A binder for this site on the molybdopterin synthase catalytic subunit faces a mixed chemical problem. The surface offers backbone groups that can pair with a strand, tryptophan rings that can be covered, and acidic and basic side chains lying close together. Every structure and effect described here is computed, and none comes from measurement.

Target sequence: MAVTIRLQREDFDAGAEMARLVGGRTDIGAVVTFSGICRDHEDGRGVTAMTLEHYPGMAEDEIARHVAEAQSRWPLQGVTVIHRYGRMTPGDNIVLVVTASAHRDAAFAAAEFLMDFLKTRAPFWKREEHGGAASWVDAKESDDHAARRWTAATSGRGRR

Starting minibinder, 81 residues: MRTYRRRDPERGVDVELRVLEVLAERRRRVRVRIRQGGRELILDSVVRLAPGISEEENAKYMMAVWVAEELGIPEDVPLEV

The binder's fourth strand makes backbone hydrogen bonds with target K126, E128 and V137, while its first helix faces target E53, W125, R127 and W136. Each mutant is built on and compared with the reference, the best design so far.

## Mutant 1: D14E+Y61F

In the model, D14E+Y61F renders the binder stickier toward the target, and both mutations enter the reference. On the helix, Y61 rests against target E53 and W125, whereas F61 also reaches H54 and Y55. Removing the hydroxyl may let the ring settle more snugly. Binder position 14, on the second strand, has no lasting target contact either way, so F61 is the likelier contributor, though it is not tested alone.

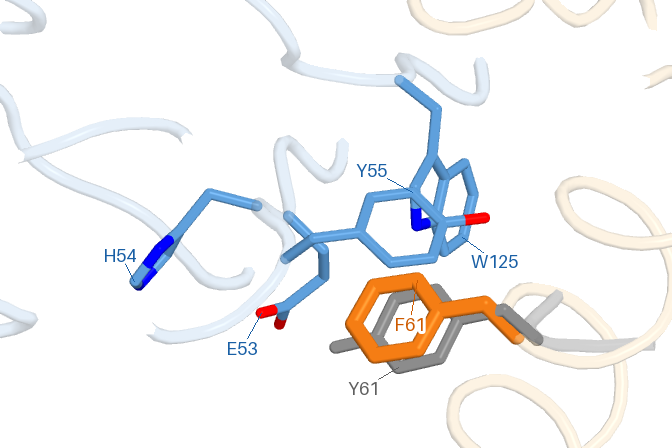
Y61F, with the old side chain gray, the new one orange, and target E53, H54, Y55 and W125 blue. Only one of the repeated predictions is pictured each time, with dashes for its possible hydrogen bonds; some don't hold up in repeat predictions, and the text doesn't count them.

## Mutant 2: E40I+A50V

When E40I+A50V is applied, binding should persist about unchanged, and the reference stays. Binder position 40 keeps its backbone bond to target V137 but trades a hydrogen bond with S142 for simple contact. In the binder's loop, V50 gains target Y55 and loses F124. These exchanges may roughly cancel.

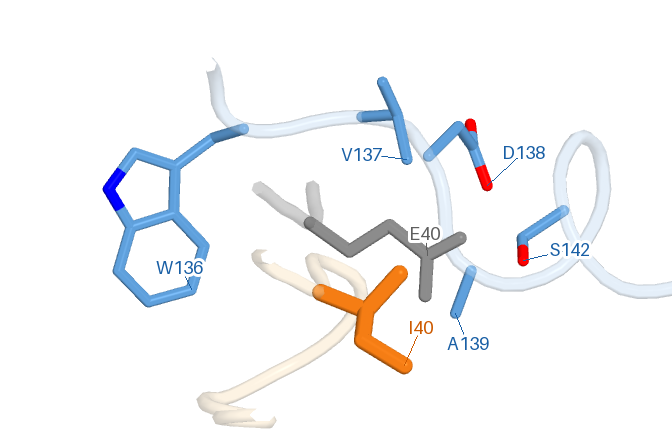
E40I beside target V137, A139 and S142.

## Mutant 3: L41A+L71P

In silico, the affinity of L41A+L71P declines relative to the reference, so neither mutation is kept. Binder L41, on the fourth strand, spans target A134, S135 and W136, but alanine reaches only W136. On the helix, P71 gives up the leucine's contact with that same tryptophan. Reduced nonpolar coverage is a plausible cause, and proline may also disturb the helix.

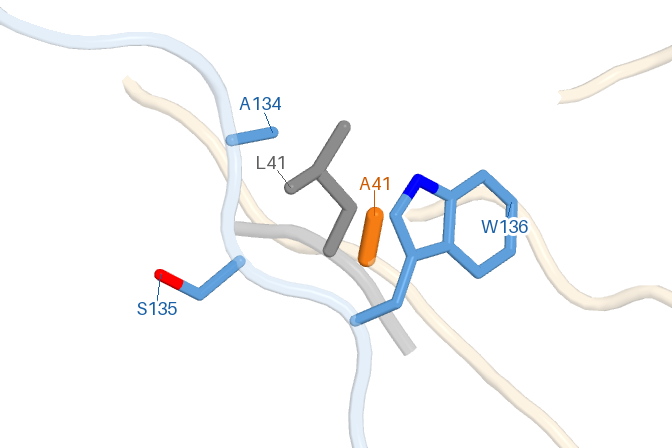
L41A beside target A134, S135 and W136.

## Mutant 4: V46I+N58S+V65K

V46I+N58S+V65K likely makes a tighter binder, and all three mutations carry forward. On the strand, I46 retains the backbone bond to target E128, and its larger side chain lies against target R45, E128 and H130. On the helix, N58 only grazes target W125, whereas S58 sits against it and forms a hydrogen bond. K65 stays beside target E53 but loses the valine's contact with W125. Added burial and the new bond may both help, though their shares cannot be separated.

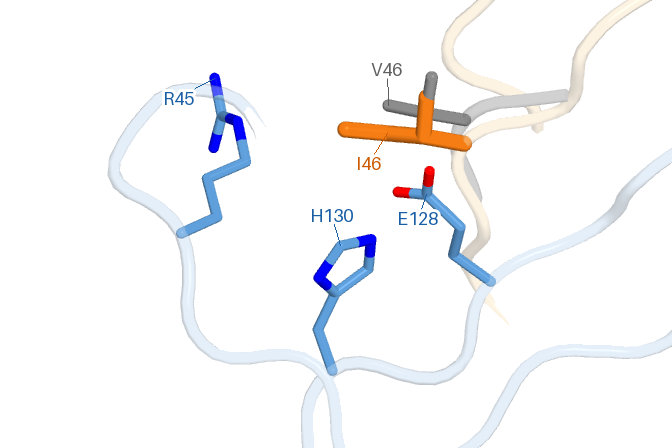
V46I among target R45, E128 and H130.

## Mutant 5: R35L+F61W+W66E

As modelled, R35L+F61W+W66E renders the binder far less sticky, and it is discarded. W61 gains target P56 but leaves E53 and H54, and the binder shifts on the target, suggesting that the ring is too bulky. E66 adds a salt bridge to target R127 at the price of a broad aromatic surface. Position 35, on the binder's third strand, stays marginal to the interface.

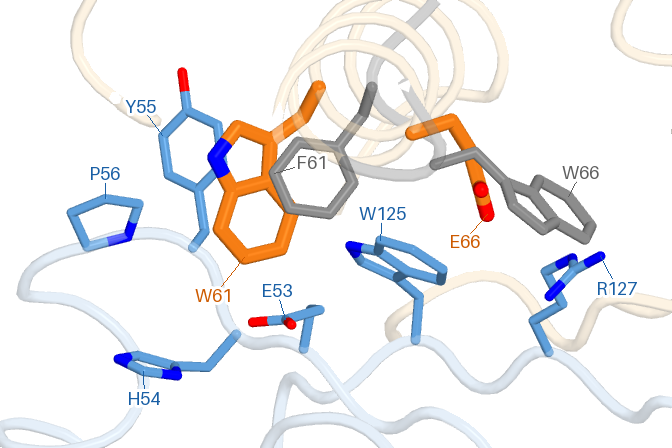
F61W and W66E with target E53, H54, Y55, P56, W125 and R127.

## Mutant 6: R48Q+M62L

With R48Q+M62L, binding should strengthen, and this mutant becomes the reference. Binder R48 holds a positive charge near target K126. Neutral glutamine preserves the strand's backbone bond and its contact with that lysine while presumably relieving repulsion. On the helix, L62 touches target R127 as well as W125, the methionine's partner. Either change or both could be responsible.

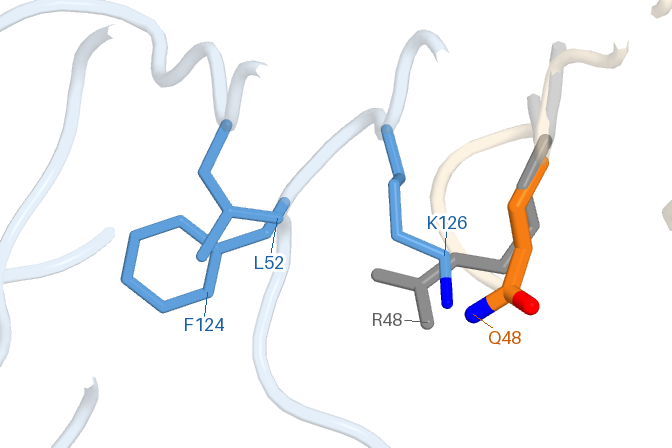
R48Q near target L52, F124 and K126.

## Mutant 7: R39W+L41Q

The computed affinity of R39W+L41Q falls far below that of the reference, which stands. Binder position 39, on the fourth strand, touches target W136 before and after, while Q41 loses target S135. A polar amide may suit this spot less well than leucine, but the contacts do not explain so large a drop.

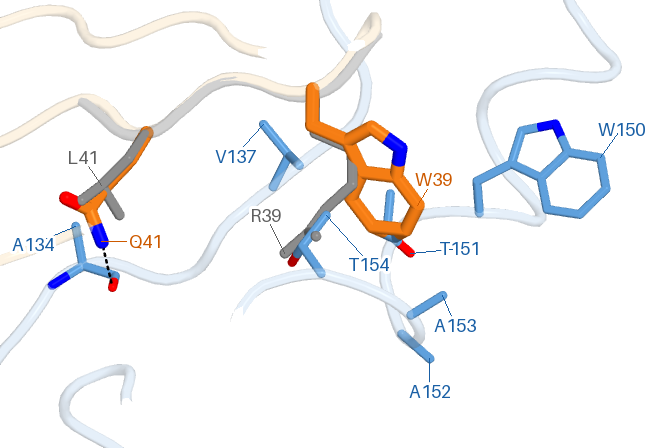
R39W+L41Q, with the old binder laid onto the new pose, near target A134, V137 and W150.

## Mutant 8: S45D+L62E+W66D

S45D+L62E+W66D likely makes a far looser binder and is set aside. D45 forms a salt bridge with target R159, and D66 with both R127 and R159. However, the strand loses the hydrogen bond from S45 to the backbone of target E128, and helix positions 62 and 66 no longer nestle against target R127. Carboxylates are costly to remove from water, and the new ion pairs probably cannot repay that cost and the lost packing.

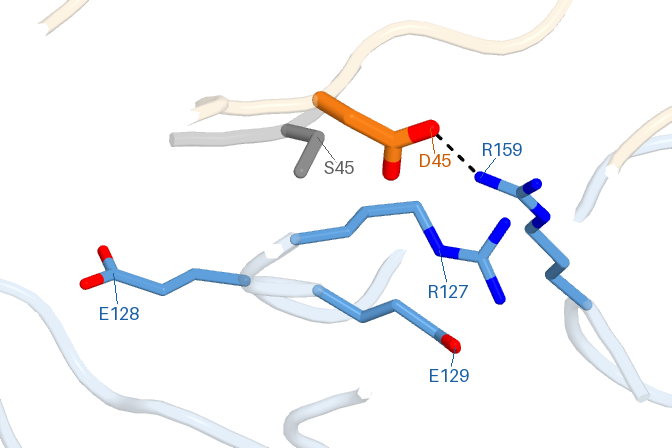
S45D with target R127, E128, E129 and R159.

## Mutant 9: I42V+F61Y+K65N

In the prediction, I42V+F61Y+K65N leaves the binder much less sticky, so the reference holds. Restoring tyrosine at binder position 61 forfeits contact with target E53 and H54, again suggesting that the hydroxyl fits poorly. N65 gains hydrogen bonds to target E53 and R127 without rescuing the combination. Binder position 42, on the fourth strand, merely brushes target A134 in either form.

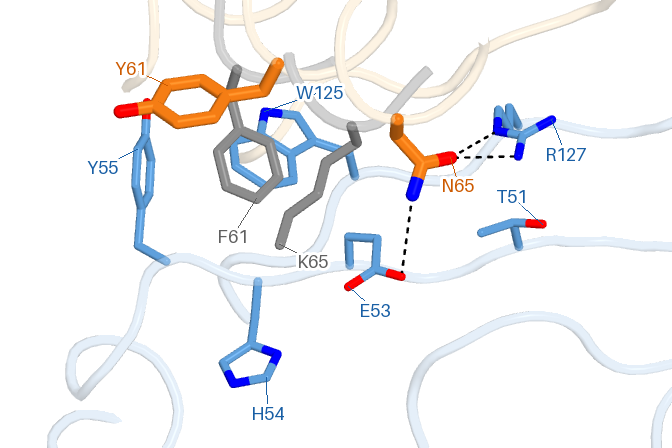
F61Y and K65N with target E53, H54, Y55, W125 and R127.

## Mutant 10: S58Q+F61Y+K65Y

When S58Q+F61Y+K65Y is applied, binding should weaken sharply, and none of it is retained. Q58 still touches target W125 but lacks the serine's hydrogen bond. Y61 again loses target E53 and H54, while Y65 stays against E53. Three larger side chains on one helix face may crowd the fit.

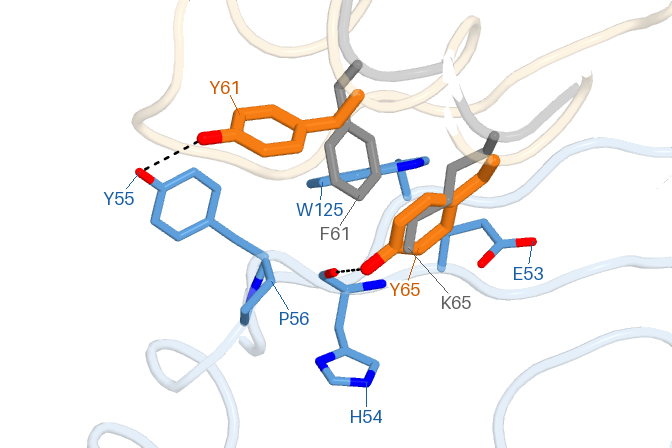
F61Y and K65Y with target E53, H54, Y55 and W125.

## Mutant 11: R39K+L41E

In silico, affinity declines with R39K+L41E, and the pair is dropped. K39 keeps target W136 and adds V137, whereas E41 loses target S135. As with glutamine, a polar group probably substitutes poorly for leucine beside the target's tryptophan.

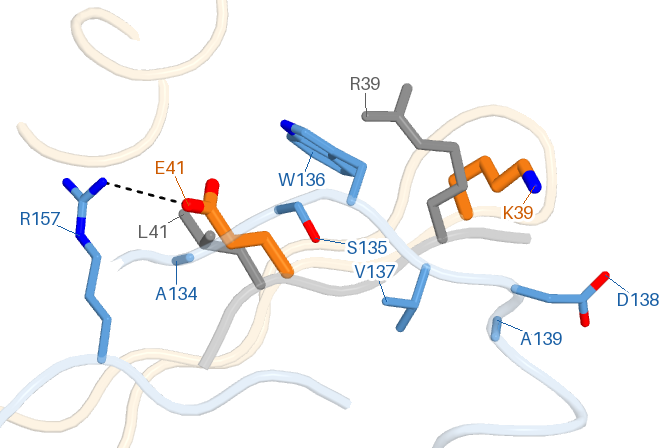
R39K+L41E along target A134, S135, W136 and V137.

## Mutant 12: R33K+G38N

R33K+G38N likely makes the binder neither tighter nor looser, and the reference is unchanged. On the third strand, R33 has only a glancing contact with target D143, which K33 lacks. In the nearby loop, N38 keeps the glycine's hydrogen bond to target A139. That bond joins two backbones, which may explain why a new side chain is tolerated.

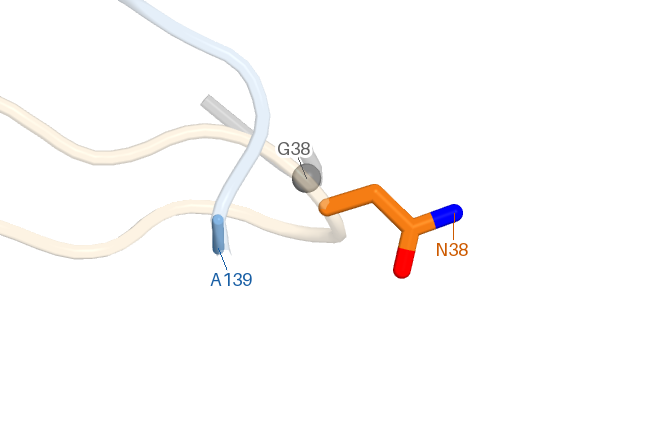
G38N beside target A139.

## Mutant 13: L41R+P51S

In the model, L41R+P51S renders the binder less sticky and is not adopted. R41 gains a hydrogen bond to the backbone of target A134 but loses S135. In the binder's loop, S51 stays against target R121 and replaces the proline's packing against A122 with a backbone bond. The new bonds seem not to offset the loss of nonpolar surface, or perhaps of proline's rigidity.

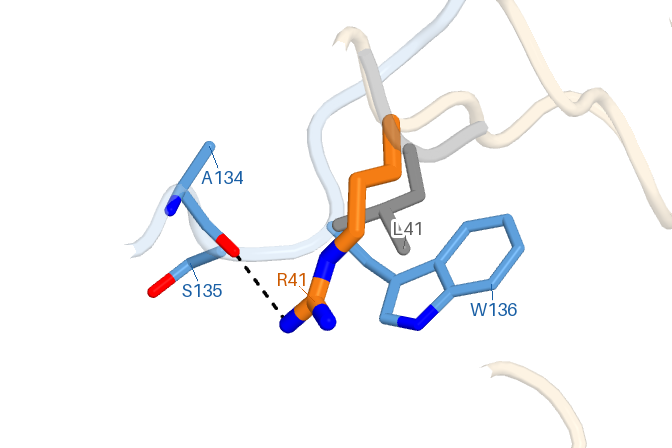
L41R beside target A134, S135 and W136.

## Mutant 14: F61V+E70Y

With F61V+E70Y, the hold on the target should weaken, so the reference remains. V61 keeps target Y55 and W125 but appears too short to reach E53 and H54. Farther along the helix, Y70 only skims target A134 and W136, adding little to the glutamate's faint contact.

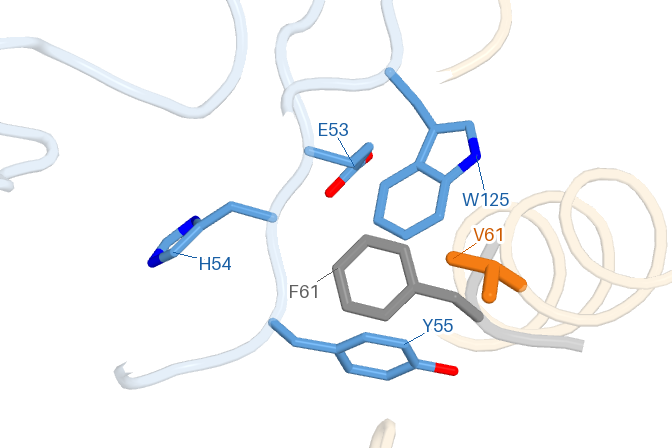
F61V with target E53, H54, Y55 and W125.

## Mutant 15: L62I+E69Q

The predicted affinity of L62I+E69Q declines steeply, and neither helix mutation is kept. I62 retains target W125 but loses R127. Q69 removes a like-charge pairing with target E53, yet reduces the salt bridge with R127 to a hydrogen bond. Both changes thus loosen the grip on one arginine, a plausible source of the loss.

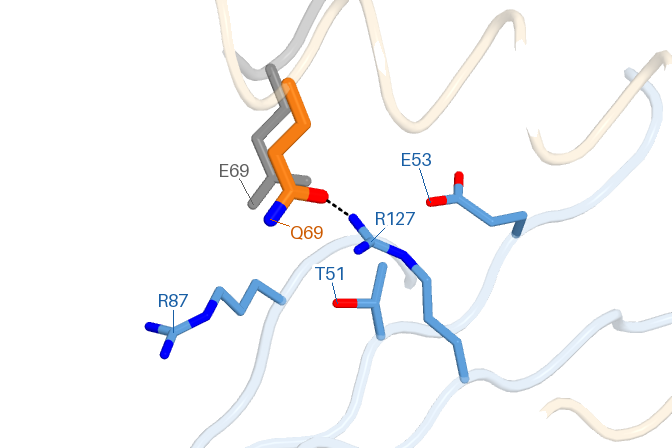
E69Q with target T51, E53, R87 and R127.

## What this target wants

The best design overall is mutant 6, which carries D14E+V46I+R48Q+N58S+Y61F+M62L+V65K. It is predicted to bind far better than the start, and its interface is modelled with confidence.

Final sequence: MRTYRRRDPERGVEVELRVLEVLAERRRRVRVRIRQGGRELILDSIVQLAPGISEEESAKFLMAKWVAEELGIPEDVPLEV

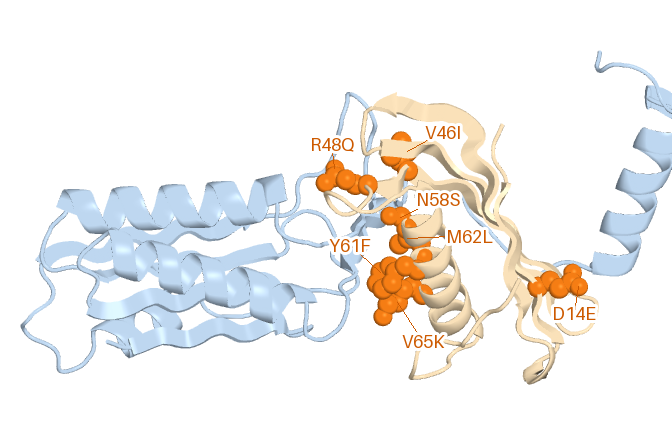
The final complex, with the target pale blue, the binder pale orange and the side chains that differ from the start as orange spheres.

The predictions favor a binder strand paired with the backbone of target K126, E128 and V137. Along it, they favor leucine at 41 against target W136, isoleucine at 46, and neutral glutamine at 48 beside target K126. On the helix, they favor a small hydrogen-bonding residue at 58 for target W125, and phenylalanine at 61, the only residue tried there that reaches target H54. Target R127 appears best served by nonpolar contact from binder L62 and W66 together with the charge of E69.

Because the mutations come in groups, each preference is an inference. Binder positions 33, 38, 40 and 50 tolerate the changes tried. The predictions argue against shrinking position 41 or making it polar, resizing or hydroxylating F61, and trading nonpolar packing for extra salt bridges or hydrogen bonds.